# Mutations at a nanobody interface with a single-stranded DNA-binding protein

The starting design was a 122-residue nanobody (VHH) modelled against a single-stranded DNA-binding protein from Eubacteriales. All structures and changes in binding were computed, and none was checked by experiment. Numbering is sequential along each chain, without an antibody scheme.

Target: MNNCVMVGRLTKDIDFKVNGENMTAKFTIAVNRDFKNKNGQYDADFINCTAFGKRAETISKYFTKGQQVCVKGPWRTGSYNAQDGTKRYTNELLVEGFTFIGGQSNGNNSSYGENNVS

Starting design: QVQLVESGGGVVQAGGSLRLSCAASGSTSSINAMAWYRQAPGNVRRLVAAILAKTGSANYEDSVRGRFTISRDNAENTVSLQMNSLKPEDTAIYYCNVVTKDPRTNRPTESWGQGTQVTVSS

A model of the two together, with the target as the first chain:
Amino acid sequence: MNNCVMVGRLTKDIDFKVNGENMTAKFTIAVNRDFKNKNGQYDADFINCTAFGKRAETISKYFTKGQQVCVKGPWRTGSYNAQDGTKRYTNELLVEGFTFIGGQSNGNNSSYGENNVS
Amino acid sequence: QVQLVESGGGVVQAGGSLRLSCAASGSTSSINAMAWYRQAPGNVRRLVAAILAKTGSANYEDSVRGRFTISRDNAENTVSLQMNSLKPEDTAIYYCNVVTKDPRTNRPTESWGQGTQVTVSS
Repeated sequence: MNNCVMVGRLTKDIDFKVNGENMTAKFTIAVNRDFKNKNGQYDADFINCTAFGKRAETISKYFTKGQQVCVKGPWRTGSYNAQDGTKRYTNELLVEGFTFIGGQSNGNNSSYGENNVS
Repeated sequence: QVQLVESGGGVVQAGGSLRLSCAASGSTSSINAMAWYRQAPGNVRRLVAAILAKTGSANYEDSVRGRFTISRDNAENTVSLQMNSLKPEDTAIYYCNVVTKDPRTNRPTESWGQGTQVTVSS
């Protein structure tokens, strides 16, 4: 079983790319730790996220830098050969669902984070 | 609420150009993204181009990259699609799309134009 659920804020605007029907959205969320460091501040974990297809399109139109988001999906690992010939390793959350955080009072959220566009 | 008025469609010869325009009115200060979609007969509506309101970052479907340019005018809340080197396969109904956010909940709402026909003849 491989499934992560994270709430964090986008650190920058989403890197959205379209290649025919192949769409990708790459972004990073800052997830605050729930304890203070020696300076009385909360450190953050930075989680790389990737979405594909229609979900990538939707996320890219909906979320901007600094916005809070809840994402879910499996942790995905991989590797590639860099241009200098070294092998590089990747770690990311593959986004299979998202939902909105902030300002909402009704509690009536979609658990998958897919939006009706109709 | 945002209302959208599209214009600029029509019939053009292959190799020609058209400029589509979409004027947004109403609650336009919360616009997050503006886009053009198209739907050919018997097919689903597909993204052609999108522009993010805050960064001006533009993205294009592969088949139109280098031929089409999406742009916006923030002062007029207008998004345009300049379509050059048109091909018969570009024939479709083109739809303007705008994403706004509820300032209270940050929830997005999509608004759609009525569609404008673009027909490219051989």

The nanobody sat over a target helix, surrounding its Lys61 with binder residues Ala33, Tyr37, Asn97, Val99 and Glu110. On one side, CDR3 lay against target Tyr62 and Phe100. On the other, framework residues Leu47 and Asn59 covered target Phe16, and CDR2 reached target Asp13.

## 1. L52R and E110D

L52R with E110D was computed to be unfavorable, and the start remained the working design. Binder Leu52 had grazed target Ser60, while binder Glu110 had formed a salt bridge to target Lys61 and a hydrogen bond to Tyr62. The variant could not be placed reliably, leaving the cause unresolved.

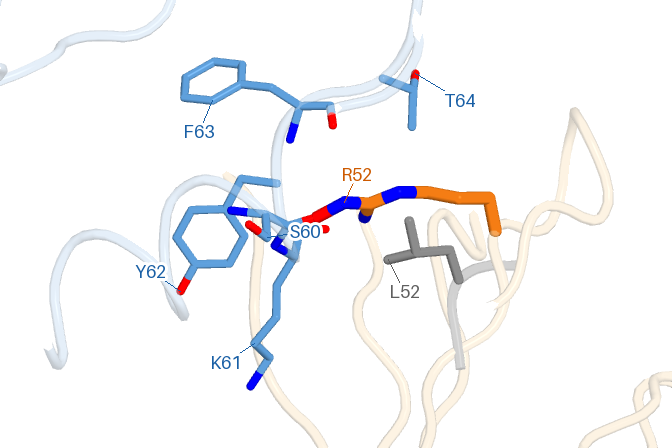
L52R near target Ser60 to Thr64, with the old side chain gray, the new one orange and target residues blue. Only one of the repeated predictions is pictured each time, with dashes for its possible hydrogen bonds; the text counts only contacts that most of the models share.

## 2. N32Q and R107E

Combining N32Q and R107E gave a much poorer predicted binder. Asn32 in CDR1 had hydrogen-bonded to the backbone of target Lys61 and Tyr62, and Arg107 in CDR3 had rested on target Phe100. No dependable structure emerged, and this pair alone could not separate the two effects.

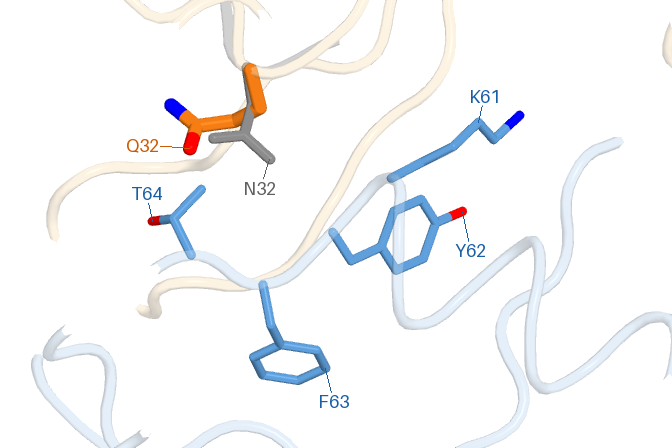
N32Q, overlaid on the earlier pose, beside target Lys61 to Thr64.

## 3. L52R and K54Q

L52R and K54Q, both in CDR2, were predicted to stabilize the complex and entered the working design. Where leucine had only brushed target Ser60, Arg52 formed a salt bridge with target Asp13 and a hydrogen bond to the Ile14 backbone. Binder Thr55 also gained a hydrogen bond to Asp13. Position 54 stayed marginal near target Thr64, so charge pairing is a plausible explanation, although neither mutation was tested alone.

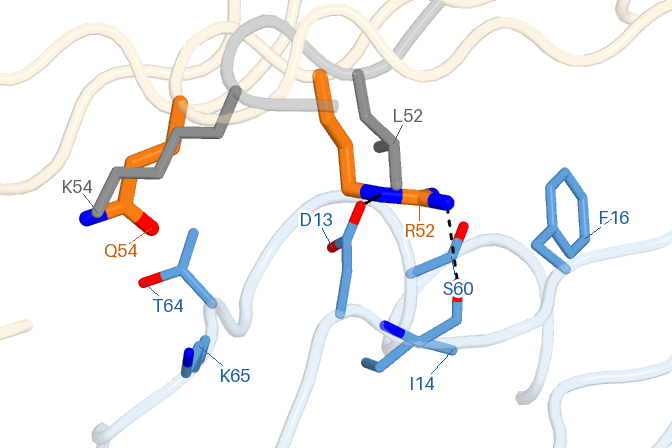
L52R and K54Q with target Asp13, Ile14, Ser60 and Thr64.

## 4. R107E

On its own, R107E was computed to be strongly unfavorable. No binding mode was well defined, but arginine had lain against target Phe100, and a shorter, negatively charged glutamate probably suits that aromatic surface less well.

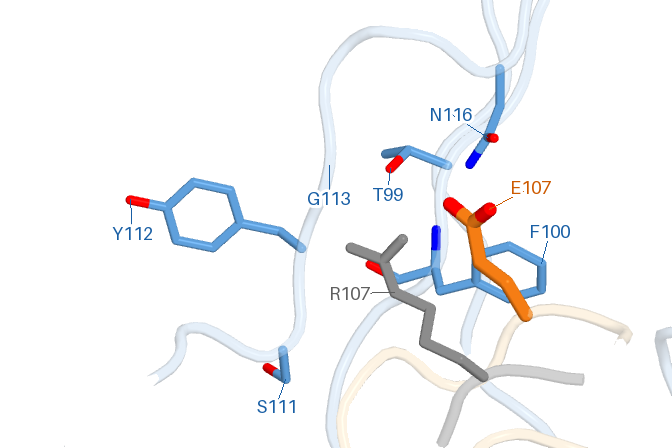
R107E, superimposed on the earlier pose, near target Phe100 and Tyr112.

## 5. T55S and R107E

The design carrying T55S and R107E was a poorer predicted binder. Binder Ser55 kept the hydrogen bond to target Asp13 but lost threonine's packing, and Glu107 hardly reached target Phe100. Binder Arg52 lost its salt bridge, while binder Asp62 gained a backbone hydrogen bond with target Val18. The contacts did not establish why the penalty was smaller than for R107E alone.

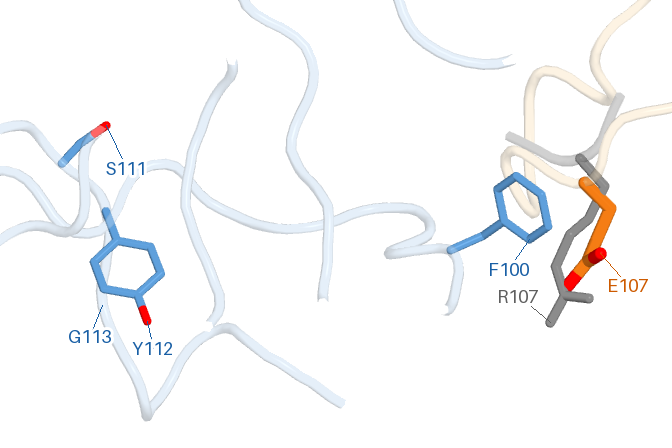
R107E beside target Phe100 and Ser111 to Gly113.

## 6. N106G and P108F

N106G with P108F was predicted to destabilize the complex greatly, and its geometry was uncertain. Binder Asn106 had been peripheral, whereas Pro108 had nestled against target Tyr62 and Phe100. Adding glycine while removing proline may have loosened CDR3.

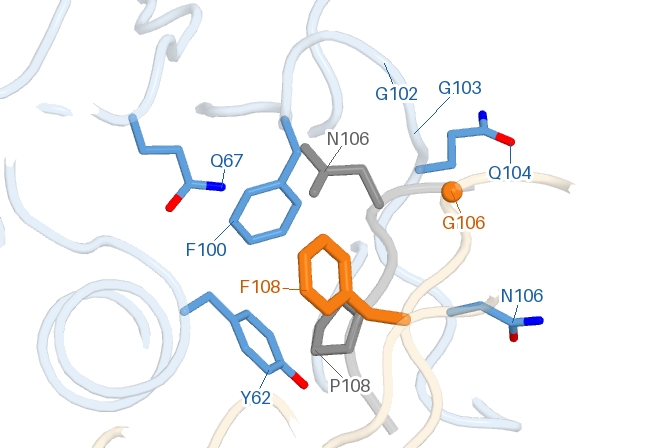
P108F and N106G with target Tyr62, Gln67 and Phe100.

## 7. N59H and N106G

Pairing N59H with N106G produced a far poorer predicted binder with no trustworthy placement. Framework Asn59 had both touched target Phe16 and hydrogen-bonded to its backbone. A histidine ring may not reproduce that geometry, although the CDR3 glycine could also have been responsible.

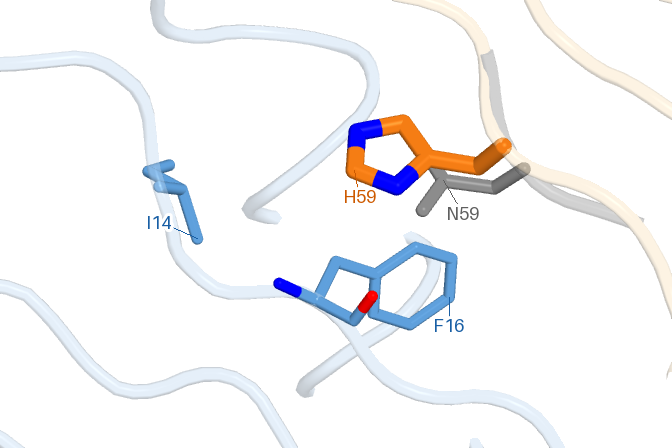
N59H beside target Ile14 and Phe16.

## 8. V99N

The single mutation V99N was computed to be highly unfavorable. Val99 in CDR3 had packed against target Lys61 and Tyr62. The variant gave no reliable structure, but a polar amide is probably a poor partner for the lysine's hydrocarbon stem and the tyrosine ring.

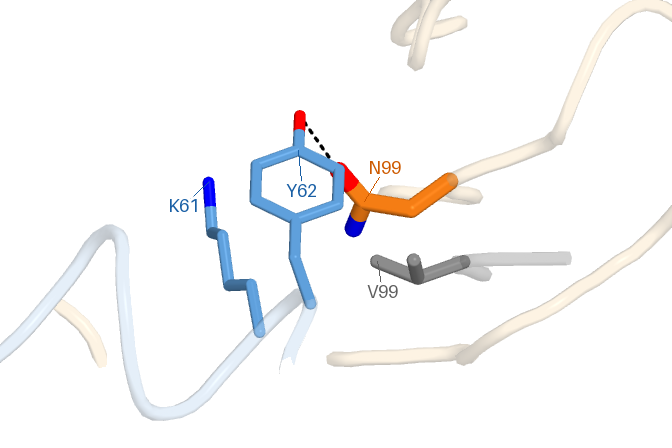
V99N with target Lys61 and Tyr62.

## 9. T55F and P103K

T55F and P103K together were predicted to destabilize the complex. Binder Phe55, lacking a hydroxyl, lost the hydrogen bond to target Asp13 and found no lasting contact, and binder Arg52 stopped packing against that aspartate. Lys103 in CDR3 added a backbone hydrogen bond to target Ser105, where proline had made no steady contact, but this apparently did not compensate.

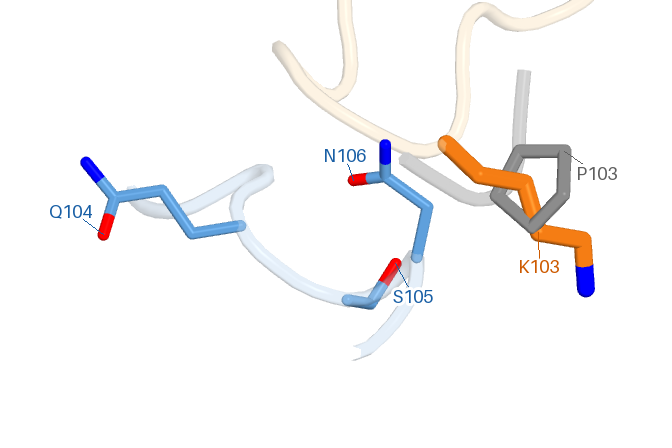
P103K near target Gln104, Ser105 and Asn106.

## 10. A33F and T55S

A33F with T55S gave a better predicted binder and became the working design. Phe33 in CDR1 met target Lys61, as alanine had, while binder Ser55 only skimmed target Asp13. In CDR3, Lys101 gained a hydrogen bond to the target Tyr62 backbone, and Thr105 settled against target Gly103. Binder Asn32 lost its bond to Tyr62, and Arg52 its salt bridge. Broader coverage of the helix by the ring may have outweighed these losses, though A33F was not isolated.

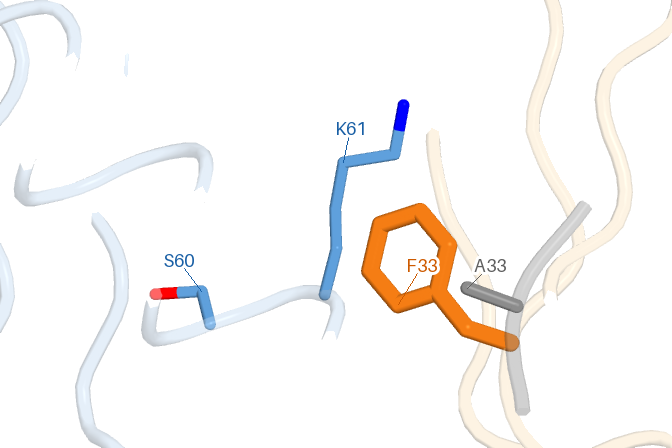
A33F beside target Ser60 and Lys61.

## 11. R52W and N97Y

R52W plus N97Y was computed to be strongly unfavorable. Binder Trp52 spread over target Asp13, Ser60 and Thr64 but lost arginine's bond to the Ile14 backbone. Binder Tyr97 kept a hydrogen bond to target Lys61 and added packing there. Meanwhile, framework Tyr37 lost its bond to Lys61 and its packing against target Glu57, suggesting that the added bulk disturbed the central polar network.

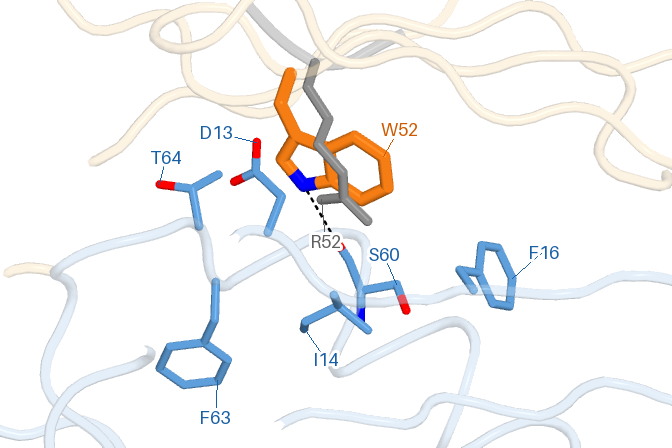
R52W among target Asp13, Ile14, Ser60 and Thr64.

## 12. N32Q

N32Q alone was predicted to stabilize the complex and was carried forward. In the working design, binder Asn32 had retained only a glancing contact with target Thr64. Gln32 packed against that residue and hydrogen-bonded to the backbone of target Lys61 and Tyr62, probably because its extra methylene supplied the reach. The gain came despite loss of the Lys101 and Thr105 contacts that CDR3 had acquired in design 10. In design 2, the same mutation had been accompanied by R107E on a different background.

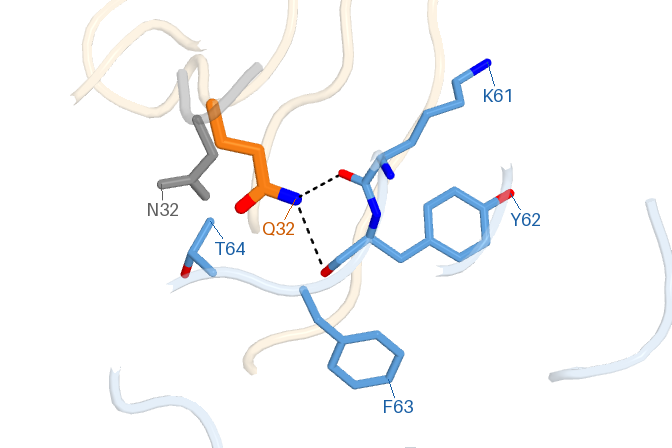
N32Q with target Lys61, Tyr62 and Thr64.

## 13. R52K and R107E

With R52K and R107E, the nanobody was a poorer predicted binder. Lys52 kept the positive charge but lost arginine's packing against target Asp13 and its bond to the Ser60 backbone. Binder Glu107 gave up close contact with target Phe100 and a hydrogen bond to Asn115. Both sites may benefit from arginine's broad guanidinium group.

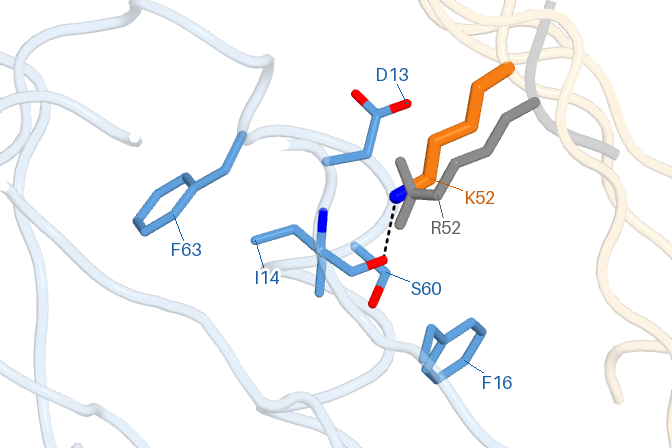
R52K near target Asp13, Ile14 and Ser60.

## 14. S55L and V99F

S55L and V99F were predicted to destabilize the complex severely, and no credible arrangement was found. Binder Ser55 had lain at the edge of the interface by target Asp13, and Val99 against target Lys61. Phenylalanine may be too large for that central site, although the leucine's contribution was unknown.

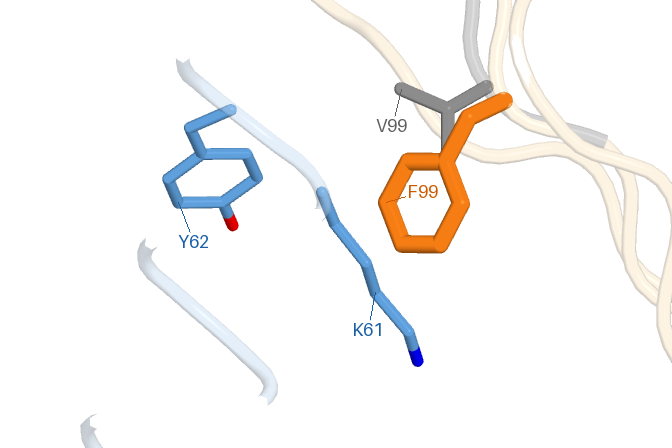
V99F beside target Lys61 and Tyr62.

## 15. R52I and T105I

The combination of R52I and T105I was computed to be unfavorable. Binder Ile52 contacted target Asp13 and Ser60 but could not donate arginine's hydrogen bond to the Ser60 backbone. Binder Ile105 leaned on target Gln104, whereas threonine had grazed Gly102 and Gly103. Packing against target Tyr62 shifted from binder Glu110 to Val99. The new nonpolar contacts apparently did not repay the losses.

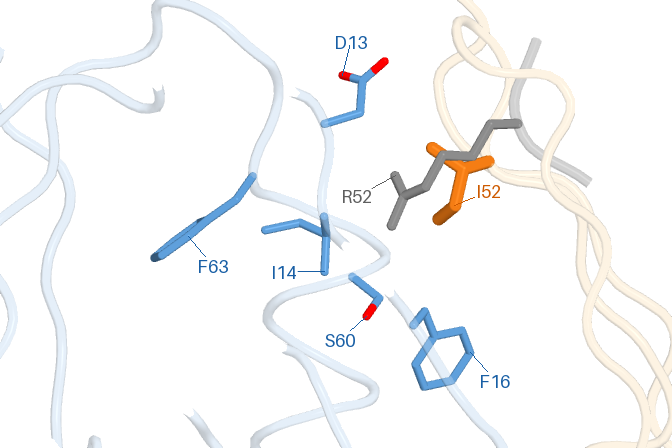
R52I with target Asp13, Phe16 and Ser60.

## 16. F33K and R107F

F33K with R107F yielded a much poorer predicted binder whose orientation was unresolved. Binder Phe33 had covered target Ser60 and Lys61, so a lysine there may have brought like charges together. Binder Phe107 also lacked the donor group that had bonded to target Asn115. Either change could have contributed.

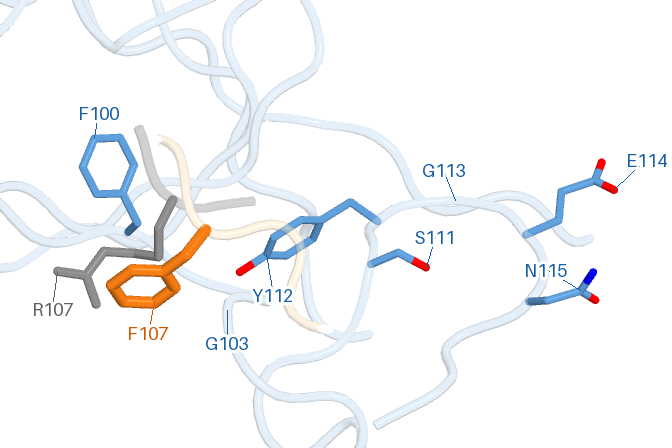
R107F near target Phe100, Tyr112 and Asn115.

## The final design

Design 12 was the best overall, carrying N32Q, A33F, L52R, K54Q and T55S. It was a far better predicted binder than the start, and its interface was modelled with moderate confidence.

Final design: QVQLVESGGGVVQAGGSLRLSCAASGSTSSIQFMAWYRQAPGNVRRLVAAIRAQSGSANYEDSVRGRFTISRDNAENTVSLQMNSLKPEDTAIYYCNVVTKDPRTNRPTESWGQGTQVTVSS

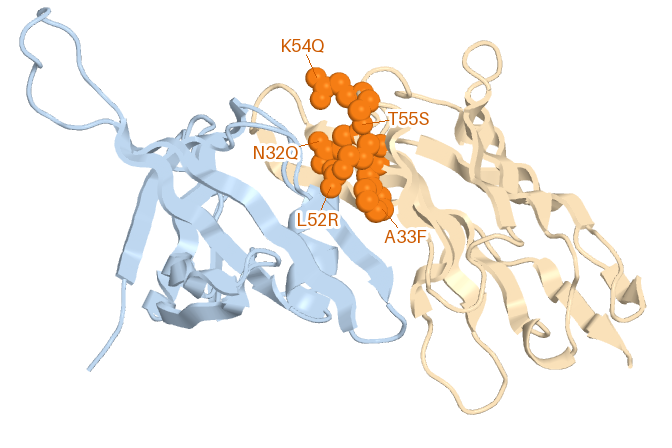
The final complex, with the target pale blue, the binder pale orange and side chains that differ from the start as orange spheres.

## What the predictions favored

The predictions favored a close enclosure of target Lys61, with hydrogen bonds from binder Tyr37 and Asn97, a salt bridge from Glu110, and nonpolar contact from compact Val99 and aromatic Phe33. With that ring present, glutamine at binder position 32 reached the target backbone better than asparagine.

On the flanks, they favored arginine at binder position 52, toward target Asp13 and Ser60, and binder Arg107 and Pro108 against target Phe100. Framework Asn59 held the backbone of target Phe16, and a small hydroxyl side chain sufficed at binder position 55.

The clearest things to avoid in the binder were glutamate at 107 and asparagine at 99, each strongly unfavorable in prediction on its own. Large aromatics at 52, 55, 97, 99, 107 or 108, lysine at 33 and glycine at 106 appeared only in poorer predicted binders, but always alongside another mutation, so the evidence against each was weaker.